Substitutions in a minibinder against a streptococcal DUF3168 protein

The target is a DUF3168 domain-containing protein from Streptococcus, with this sequence: MKEVIKAILEKLQSVVPESYYMSNNSPSVTYPYLVFSLDTESISWETDGSYLDIEIYNNKGTNHEEIETTVDAIKLALKHYTVMLDSCFLRVRFEGAGNTLPDSDSLQRRSMRFYLKIDWRN

The starting design is a helical minibinder of 77 residues: SIPTYMSNVLFLMHTAAALSPRDPEYPDDLEELMYGAARQMAAMEREGLAGSEPYRMFRAVYADSKRKLDEYRRAHN

Predicted complex (target, then binder):
Amino acid sequence: MKEVIKAILEKLQSVVPESYYMSNNSPSVTYPYLVFSLDTESISWETDGSYLDIEIYNNKGTNHEEIETTVDAIKLALKHYTVMLDSCFLRVRFEGAGNTLPDSDSLQRRSMRFYLKIDWRN
Amino acid sequence: SIPTYMSNVLFLMHTAAALSPRDPEYPDDLEELMYGAARQMAAMEREGLAGSEPYRMFRAVYADSKRKLDEYRRAHN
């Protein structure tokens, strides 16, 4: 899983530099940023499936242009992403995106879900 | 390196051999094999390895997966 997390992190950072695994613990927040998590299950002896959940944050109030552009860029980067890693063959499928209401009127939040299919070597 | 690419293509062929047309994910799996093979071939081309045995094997994986995917889509639409 460490190699898979690293691959996803690097791919997301190429689109949104402020990409974080599990939490953004930065002392000062830079927008836009995202946080991702994995929920992994065994499919078979050699294959795992994982939901990749991404939460995207921006601060443009009622102007949604930038956050929608960010969502589109993430979709383009991860849709059909495949890579041969040292430990596995990683494949990414887009599941969906949605709006999540933030706690404040100035903040913006979007959710995305992908499905990872992971074929382990050995 | 050539040994690394050979290991990768043998692994991808092993993955491909395990696919079943009865699996609902079969067309997605075939498409992903195509993407995986194509990305390996692109990397090998940048390294000047397009004349190598693993490159030809990746090309075969791509072609076989595409043929099977085309057949599947024709039979289900």

The target site lies mostly on strands, which present hydrophobic M84, C88 and F89, polar H80 and T82, and basic R91, R93 and K117, along with D119 and W120. Its loops add E46 and R121. All structures and binding outcomes here are computed predictions rather than measurements. Each design alters the template, meaning the best binder so far, and is compared with it.

Problem: Is D28N with E31G a gain or a loss for binding?

Solution: A large predicted loss. Binder D28 and E31, on helix 2, only graze target R93 and H80, respectively, yet the variant has no reliable placement. Lost negative charge or a helix loosened by glycine could be responsible.

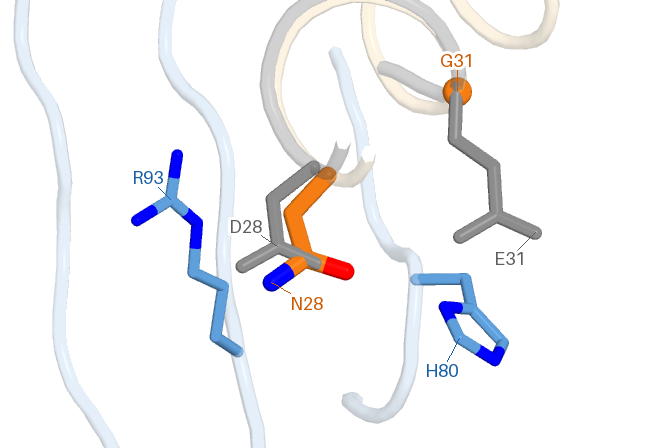
D28N and E31G overlaid on the template's pose, with old side chains in gray, new ones in orange, and target H80 and R93 in blue. Here and below, any dashes link polar atoms that lie close in one sampled model; some don't hold up in repeat predictions, and the text doesn't count them.

Problem: Does binding get better or worse with Q40N?

Solution: Much worse, the prediction says. Binder Q40 on helix 2 rests against target M84, and with asparagine no convincing complex forms. The amide is kept but sits one carbon closer to the backbone, so reach probably matters.

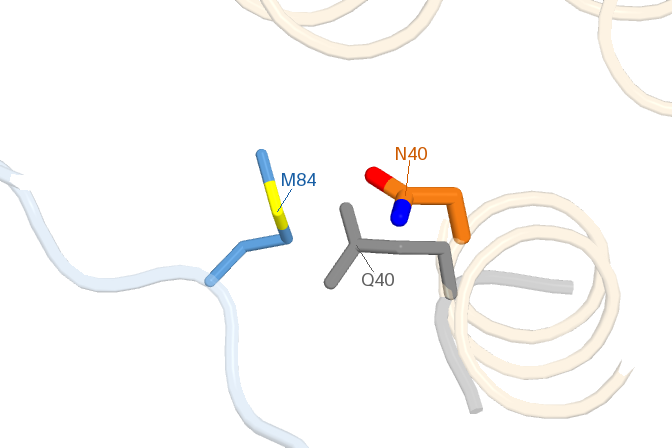
Q40N beside target M84.

Problem: If F11V and D29Q are introduced, does binding go down?

Solution: Yes, predicted binding drops sharply. Binder F11 on helix 1 lies against target M84, C88, F89, D119, W120 and R121, while D29 on helix 2 forms salt bridges with target R91, R93 and K117. The variant's position is uncertain. Valine offers less surface and glutamine no charge, and either could hurt.

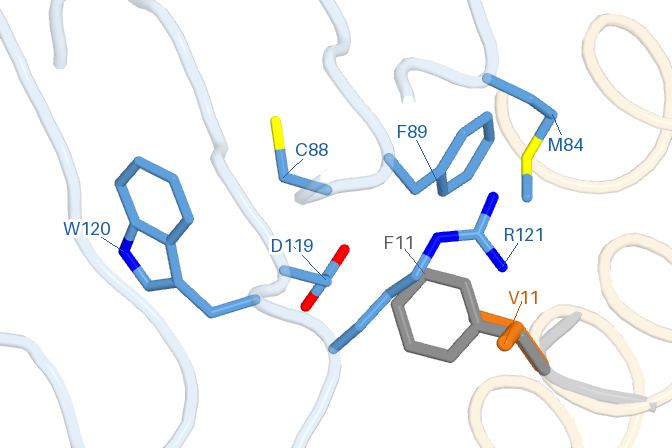
F11V overlaid on the template's pose, among target M84, C88, F89, D119, W120 and R121.

Problem: What is the predicted binding consequence of H76N?

Solution: None. Neither histidine nor asparagine at this helix 3 position keeps a lasting contact with the target, which fits an essentially unchanged result. The substitution is not kept.

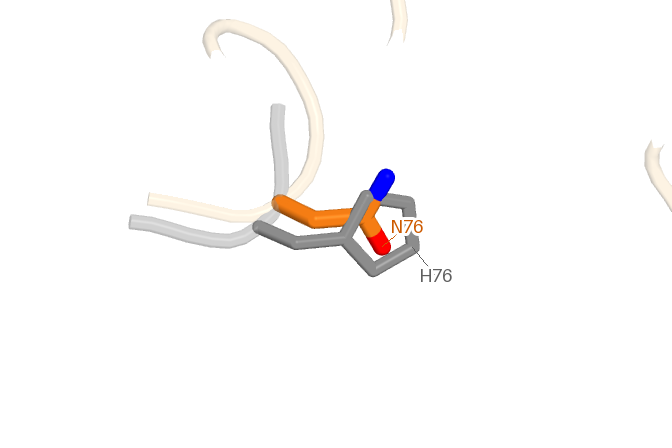
H76N, with no target residue near enough to draw.

Problem: What is the net effect of E31S with G36L?

Solution: A large net loss in computed binding. Binder E31 merely brushes target H80, while G36 makes a backbone hydrogen bond with target T82. The variant finds no dependable fit. Leucine may crowd this close approach of helix 2, though its effect cannot be separated from the serine's.

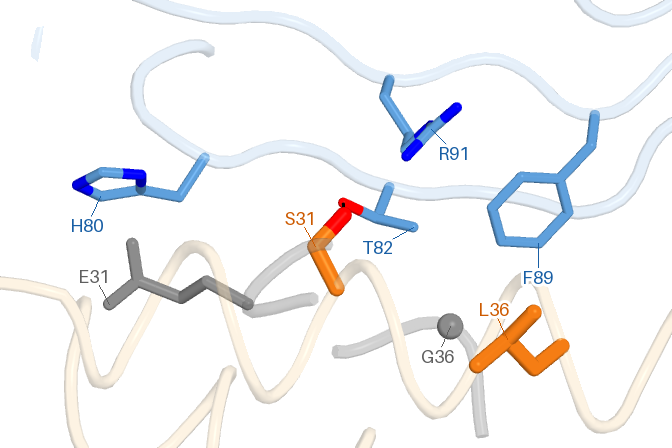
E31S and G36L near target H80, T82, F89 and R91.

Problem: Up, down or flat: how does E32D affect binding?

Solution: Up, as modelled. Binder E32 on helix 2 lies against target T82, R91 and R93 and pairs with the arginines. The shorter aspartate keeps those salt bridges and the packing against R91. Elsewhere, binder R39 gains a hydrogen bond to the backbone of target H80, while F11 leaves target C88 and Y35 leaves target T82. A shorter acid may let the helix settle more favorably. This design becomes the template.

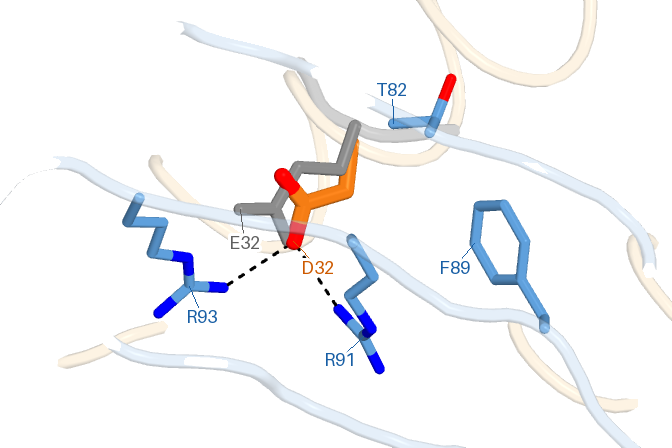
E32D with target T82, F89, R91 and R93.

Problem: Would you call H14R a gain or a loss?

Solution: Seemingly neither; the prediction is a wash. Binder H14 on helix 1 hydrogen-bonds to target E46. Arginine makes that a salt bridge and bonds to the backbone of target W120 and R121, and binder F11 regains target C88. The contacts do not explain the lack of benefit, and the template stays.

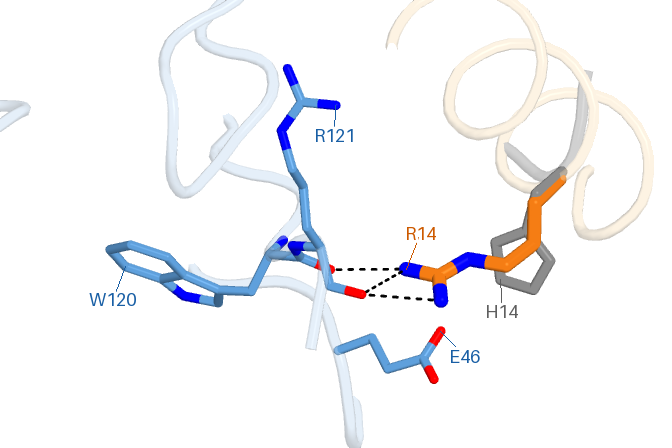
H14R with target E46, W120 and R121.

Problem: Is binding better or worse with F11L and Y35R?

Solution: Better, by prediction. Leucine keeps phenylalanine's contacts with target F89, D119 and R121, gives up M84 and W120, and adds C88. On helix 2, Y35 touches target H80, whereas arginine lies along both H80 and T82 and hydrogen-bonds to the H80 backbone, a bond that binder R39 loses. Binder S7 also gains hydrogen bonding with target R121, and T15 meets target D119. Both helices may sit more snugly, but neither substitution can be credited alone. Both join E32D in the template.

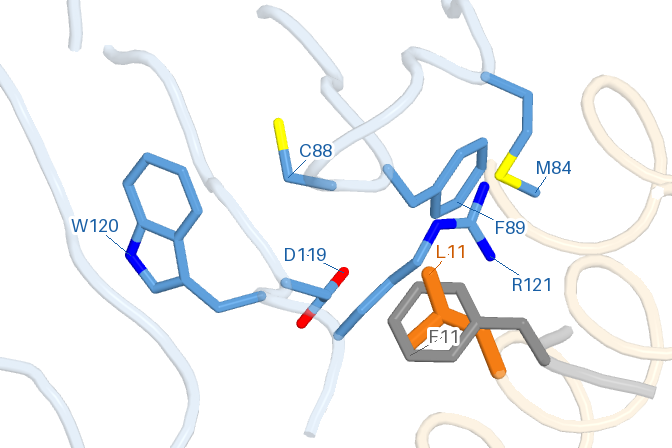
F11L among target M84, C88, F89, D119, W120 and R121.

Problem: Does introducing L11K lower binding?

Solution: Yes, it is expected to fall. Lysine trades leucine's contacts with target C88 and F89 for M84 and a hydrogen bond to the W120 backbone. Binder T15 loses target D119, and Q40 loses target M84. A charge probably suits this partly hydrophobic patch poorly.

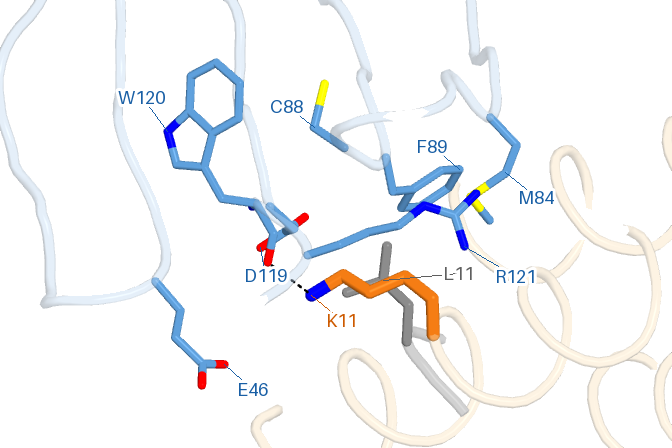
L11K with target residues including M84, C88, F89 and W120.

Problem: Which word describes the predicted binding consequence of T15I?

Solution: Decline. Binder T15 on helix 1 sits against target D119. Isoleucine keeps that contact and adds target F89, but binder L11 parts from D119. A larger, nonpolar side chain may be a poorer neighbor for the target's acid.

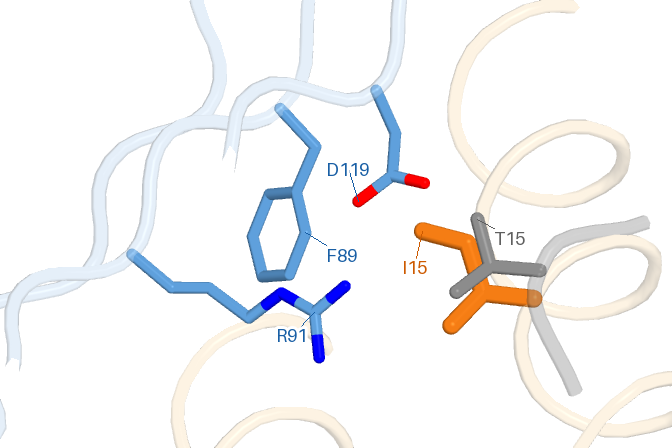
T15I with target F89, R91 and D119.

Problem: What is the net effect of giving the template T15Y?

Solution: A large net loss in predicted binding. Tyrosine touches target D119 as threonine does, but binder L11 again loses that residue. The ring gains no new partner and may be too bulky here.

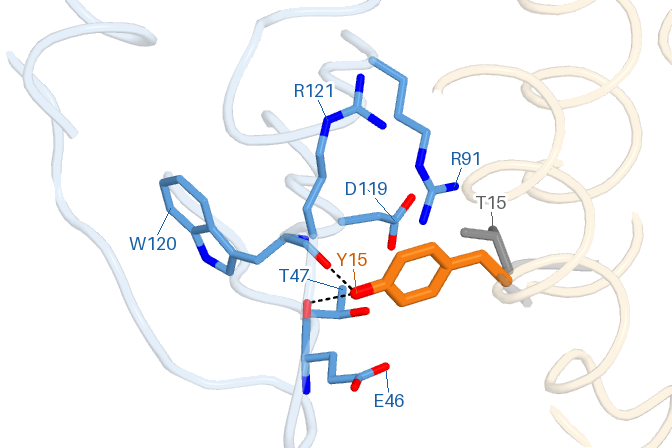
T15Y with target residues including E46, R91, D119 and W120.

Problem: Do T15H and D32W together send binding up, down or leave it flat?

Solution: Far down, as computed. Binder T15 contacts target D119, and D32 touches target F89 and forms salt bridges with R91 and R93. The variant cannot be placed with confidence. Both side chains grow and the acid disappears, so the blame cannot be assigned to one.

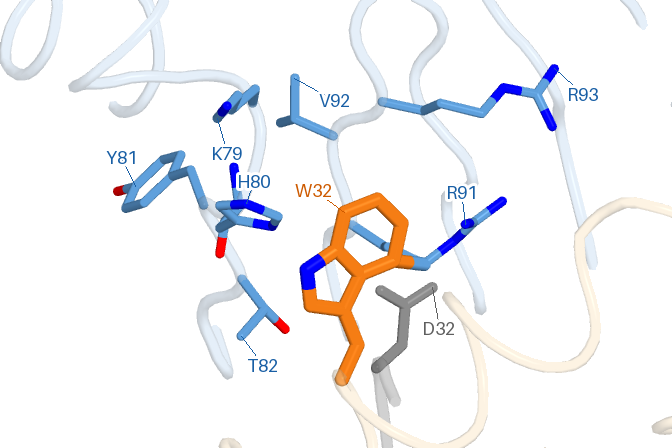
D32W with target residues including H80, T82, R91 and R93.

Problem: Is L12E a gain or a loss, in your view?

Solution: A heavy predicted loss. Binder L12 on helix 1 covers target M84 and F89, while glutamate keeps only F89. Binder L11 shifts from target D119 to M84, T15 gains a hydrogen bond to target D119, and D32 loses its salt bridge with target R91. Placing a charge against hydrophobic surface is the likely cost.

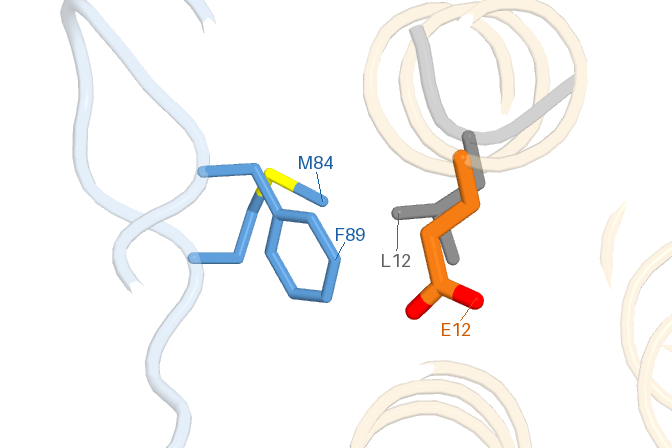
L12E beside target M84 and F89.

Problem: Does L11W make binding worse or better?

Solution: Far worse, in the prediction. Tryptophan keeps target R121 and reaches M84 and W120, but gives up leucine's contacts with C88, F89 and D119. Binder T15 also leaves target D119. The broad ring seems unable to fit where leucine does.

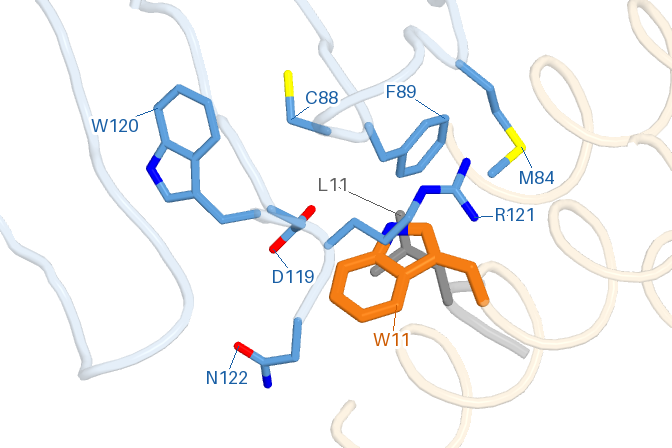
L11W with target residues including M84, F89, W120 and R121.

Problem: With T15I and Q40N together, does binding go down?

Solution: Yes, modelled binding falls steeply. Isoleucine again adds target F89 to the D119 contact, while asparagine scarcely reaches target M84, where glutamine rests. T15I alone costs less, which suggests that shortening Q40 adds its own penalty.

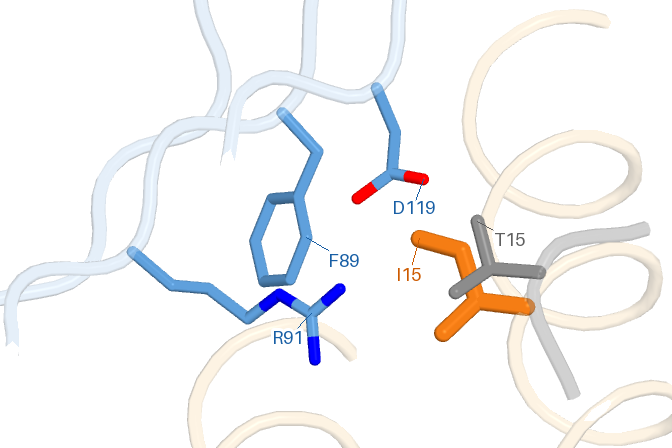
T15I in the paired design, with target F89, R91 and D119.

Problem: In brief, what is the binding consequence of T15F?

Solution: A large predicted decline. Phenylalanine extends threonine's contact with target D119 to F89 and R91, and binder L11 gains target M84. These added contacts do not explain the loss, though it fits the pattern of larger side chains faring poorly at position 15.

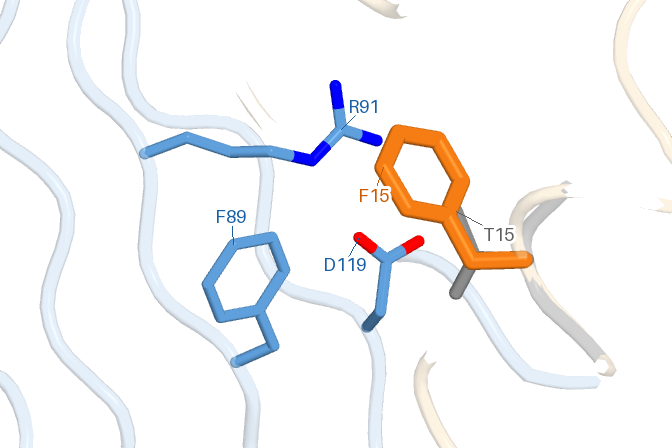
T15F with target F89, R91 and D119.

Problem: What net effect do D28I and D29K have?

Solution: A large net loss is expected. Binder D28 leans on target R93, and D29 pairs with target R91, R93 and K117. No trustworthy arrangement emerges for the variant. Removing both acids and facing this basic patch with lysine plausibly turns attraction into repulsion.

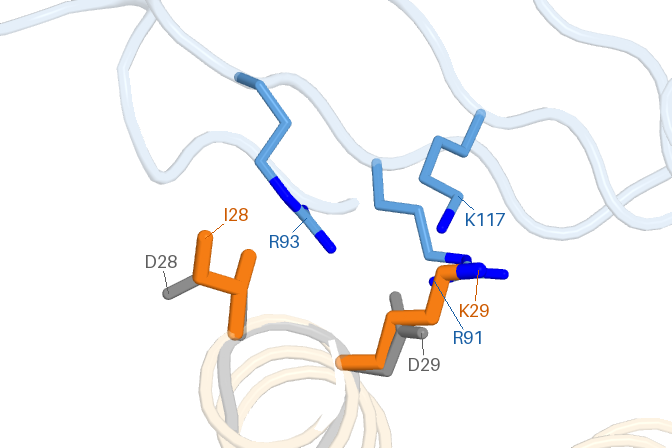
D29K and D28I overlaid on the template's pose, with target R91, R93 and K117.

Problem: Up, down or flat: how does H14R affect the template carrying F11L, E32D and Y35R?

Solution: Up, by prediction. In place of histidine's hydrogen bond, arginine lies against target E46, forms a salt bridge with it and hydrogen-bonds to the backbone of target W120. The same substitution is neutral without F11L and Y35R, so its value appears to depend on how that pair seats the binder. It is kept.

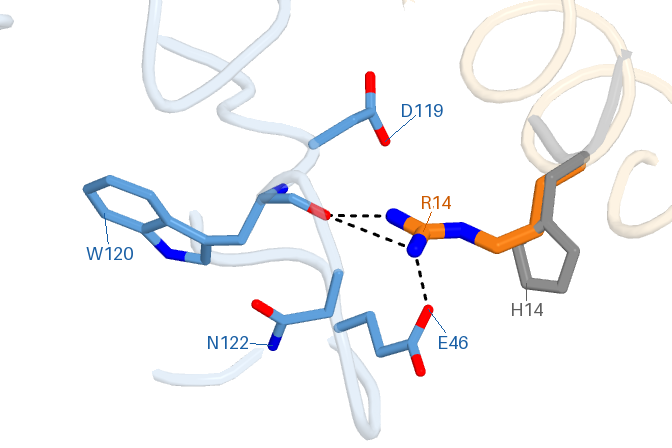
H14R with target E46, D119, W120 and N122.

The best design overall carries F11L, H14R, E32D and Y35R and is predicted to bind far better than the start, with a confidently modelled interface. Its sequence is: SIPTYMSNVLLLMRTAAALSPRDPEYPDDLEDLMRGAARQMAAMEREGLAGSEPYRMFRAVYADSKRKLDEYRRAHN

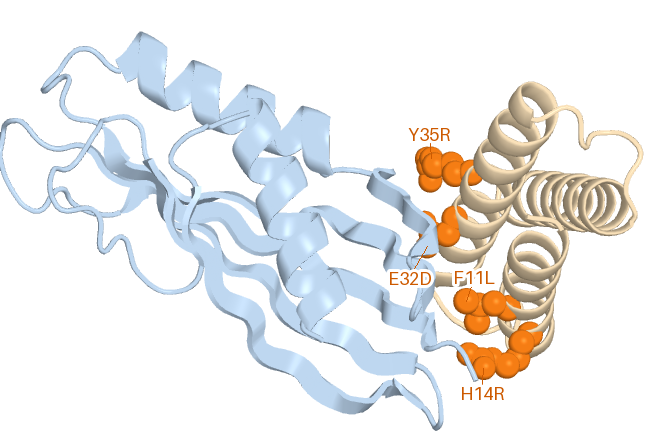
The whole final complex, with the target in pale blue, the binder in pale orange and the side chains that differ from the start as orange spheres.

The predictions favor a binder that covers the target's hydrophobic patch and matches the charges around it. On helix 1, that means leucines at 11 and 12 against target C88, F89 and M84, and a small threonine at 15 beside target D119. Polar S7 and N8 hydrogen-bond to target R121, and arginine at 14 pairs with target E46, helping once L11 and R35 are present. On helix 2, acidic E25, D29 and D32 face the target's R91, R93 and K117 cluster, with aspartate preferred to glutamate at 32. Binder R35, tested only with L11, lies along target H80 and T82, and Q40 has the length to reach target M84.

The predictions disfavor lysine or tryptophan at binder position 11, an acid at 12, larger side chains at 15 and a shorter amide at 40. They also argue against removing the acids of helix 2 or enlarging G36, although that evidence comes only from paired substitutions.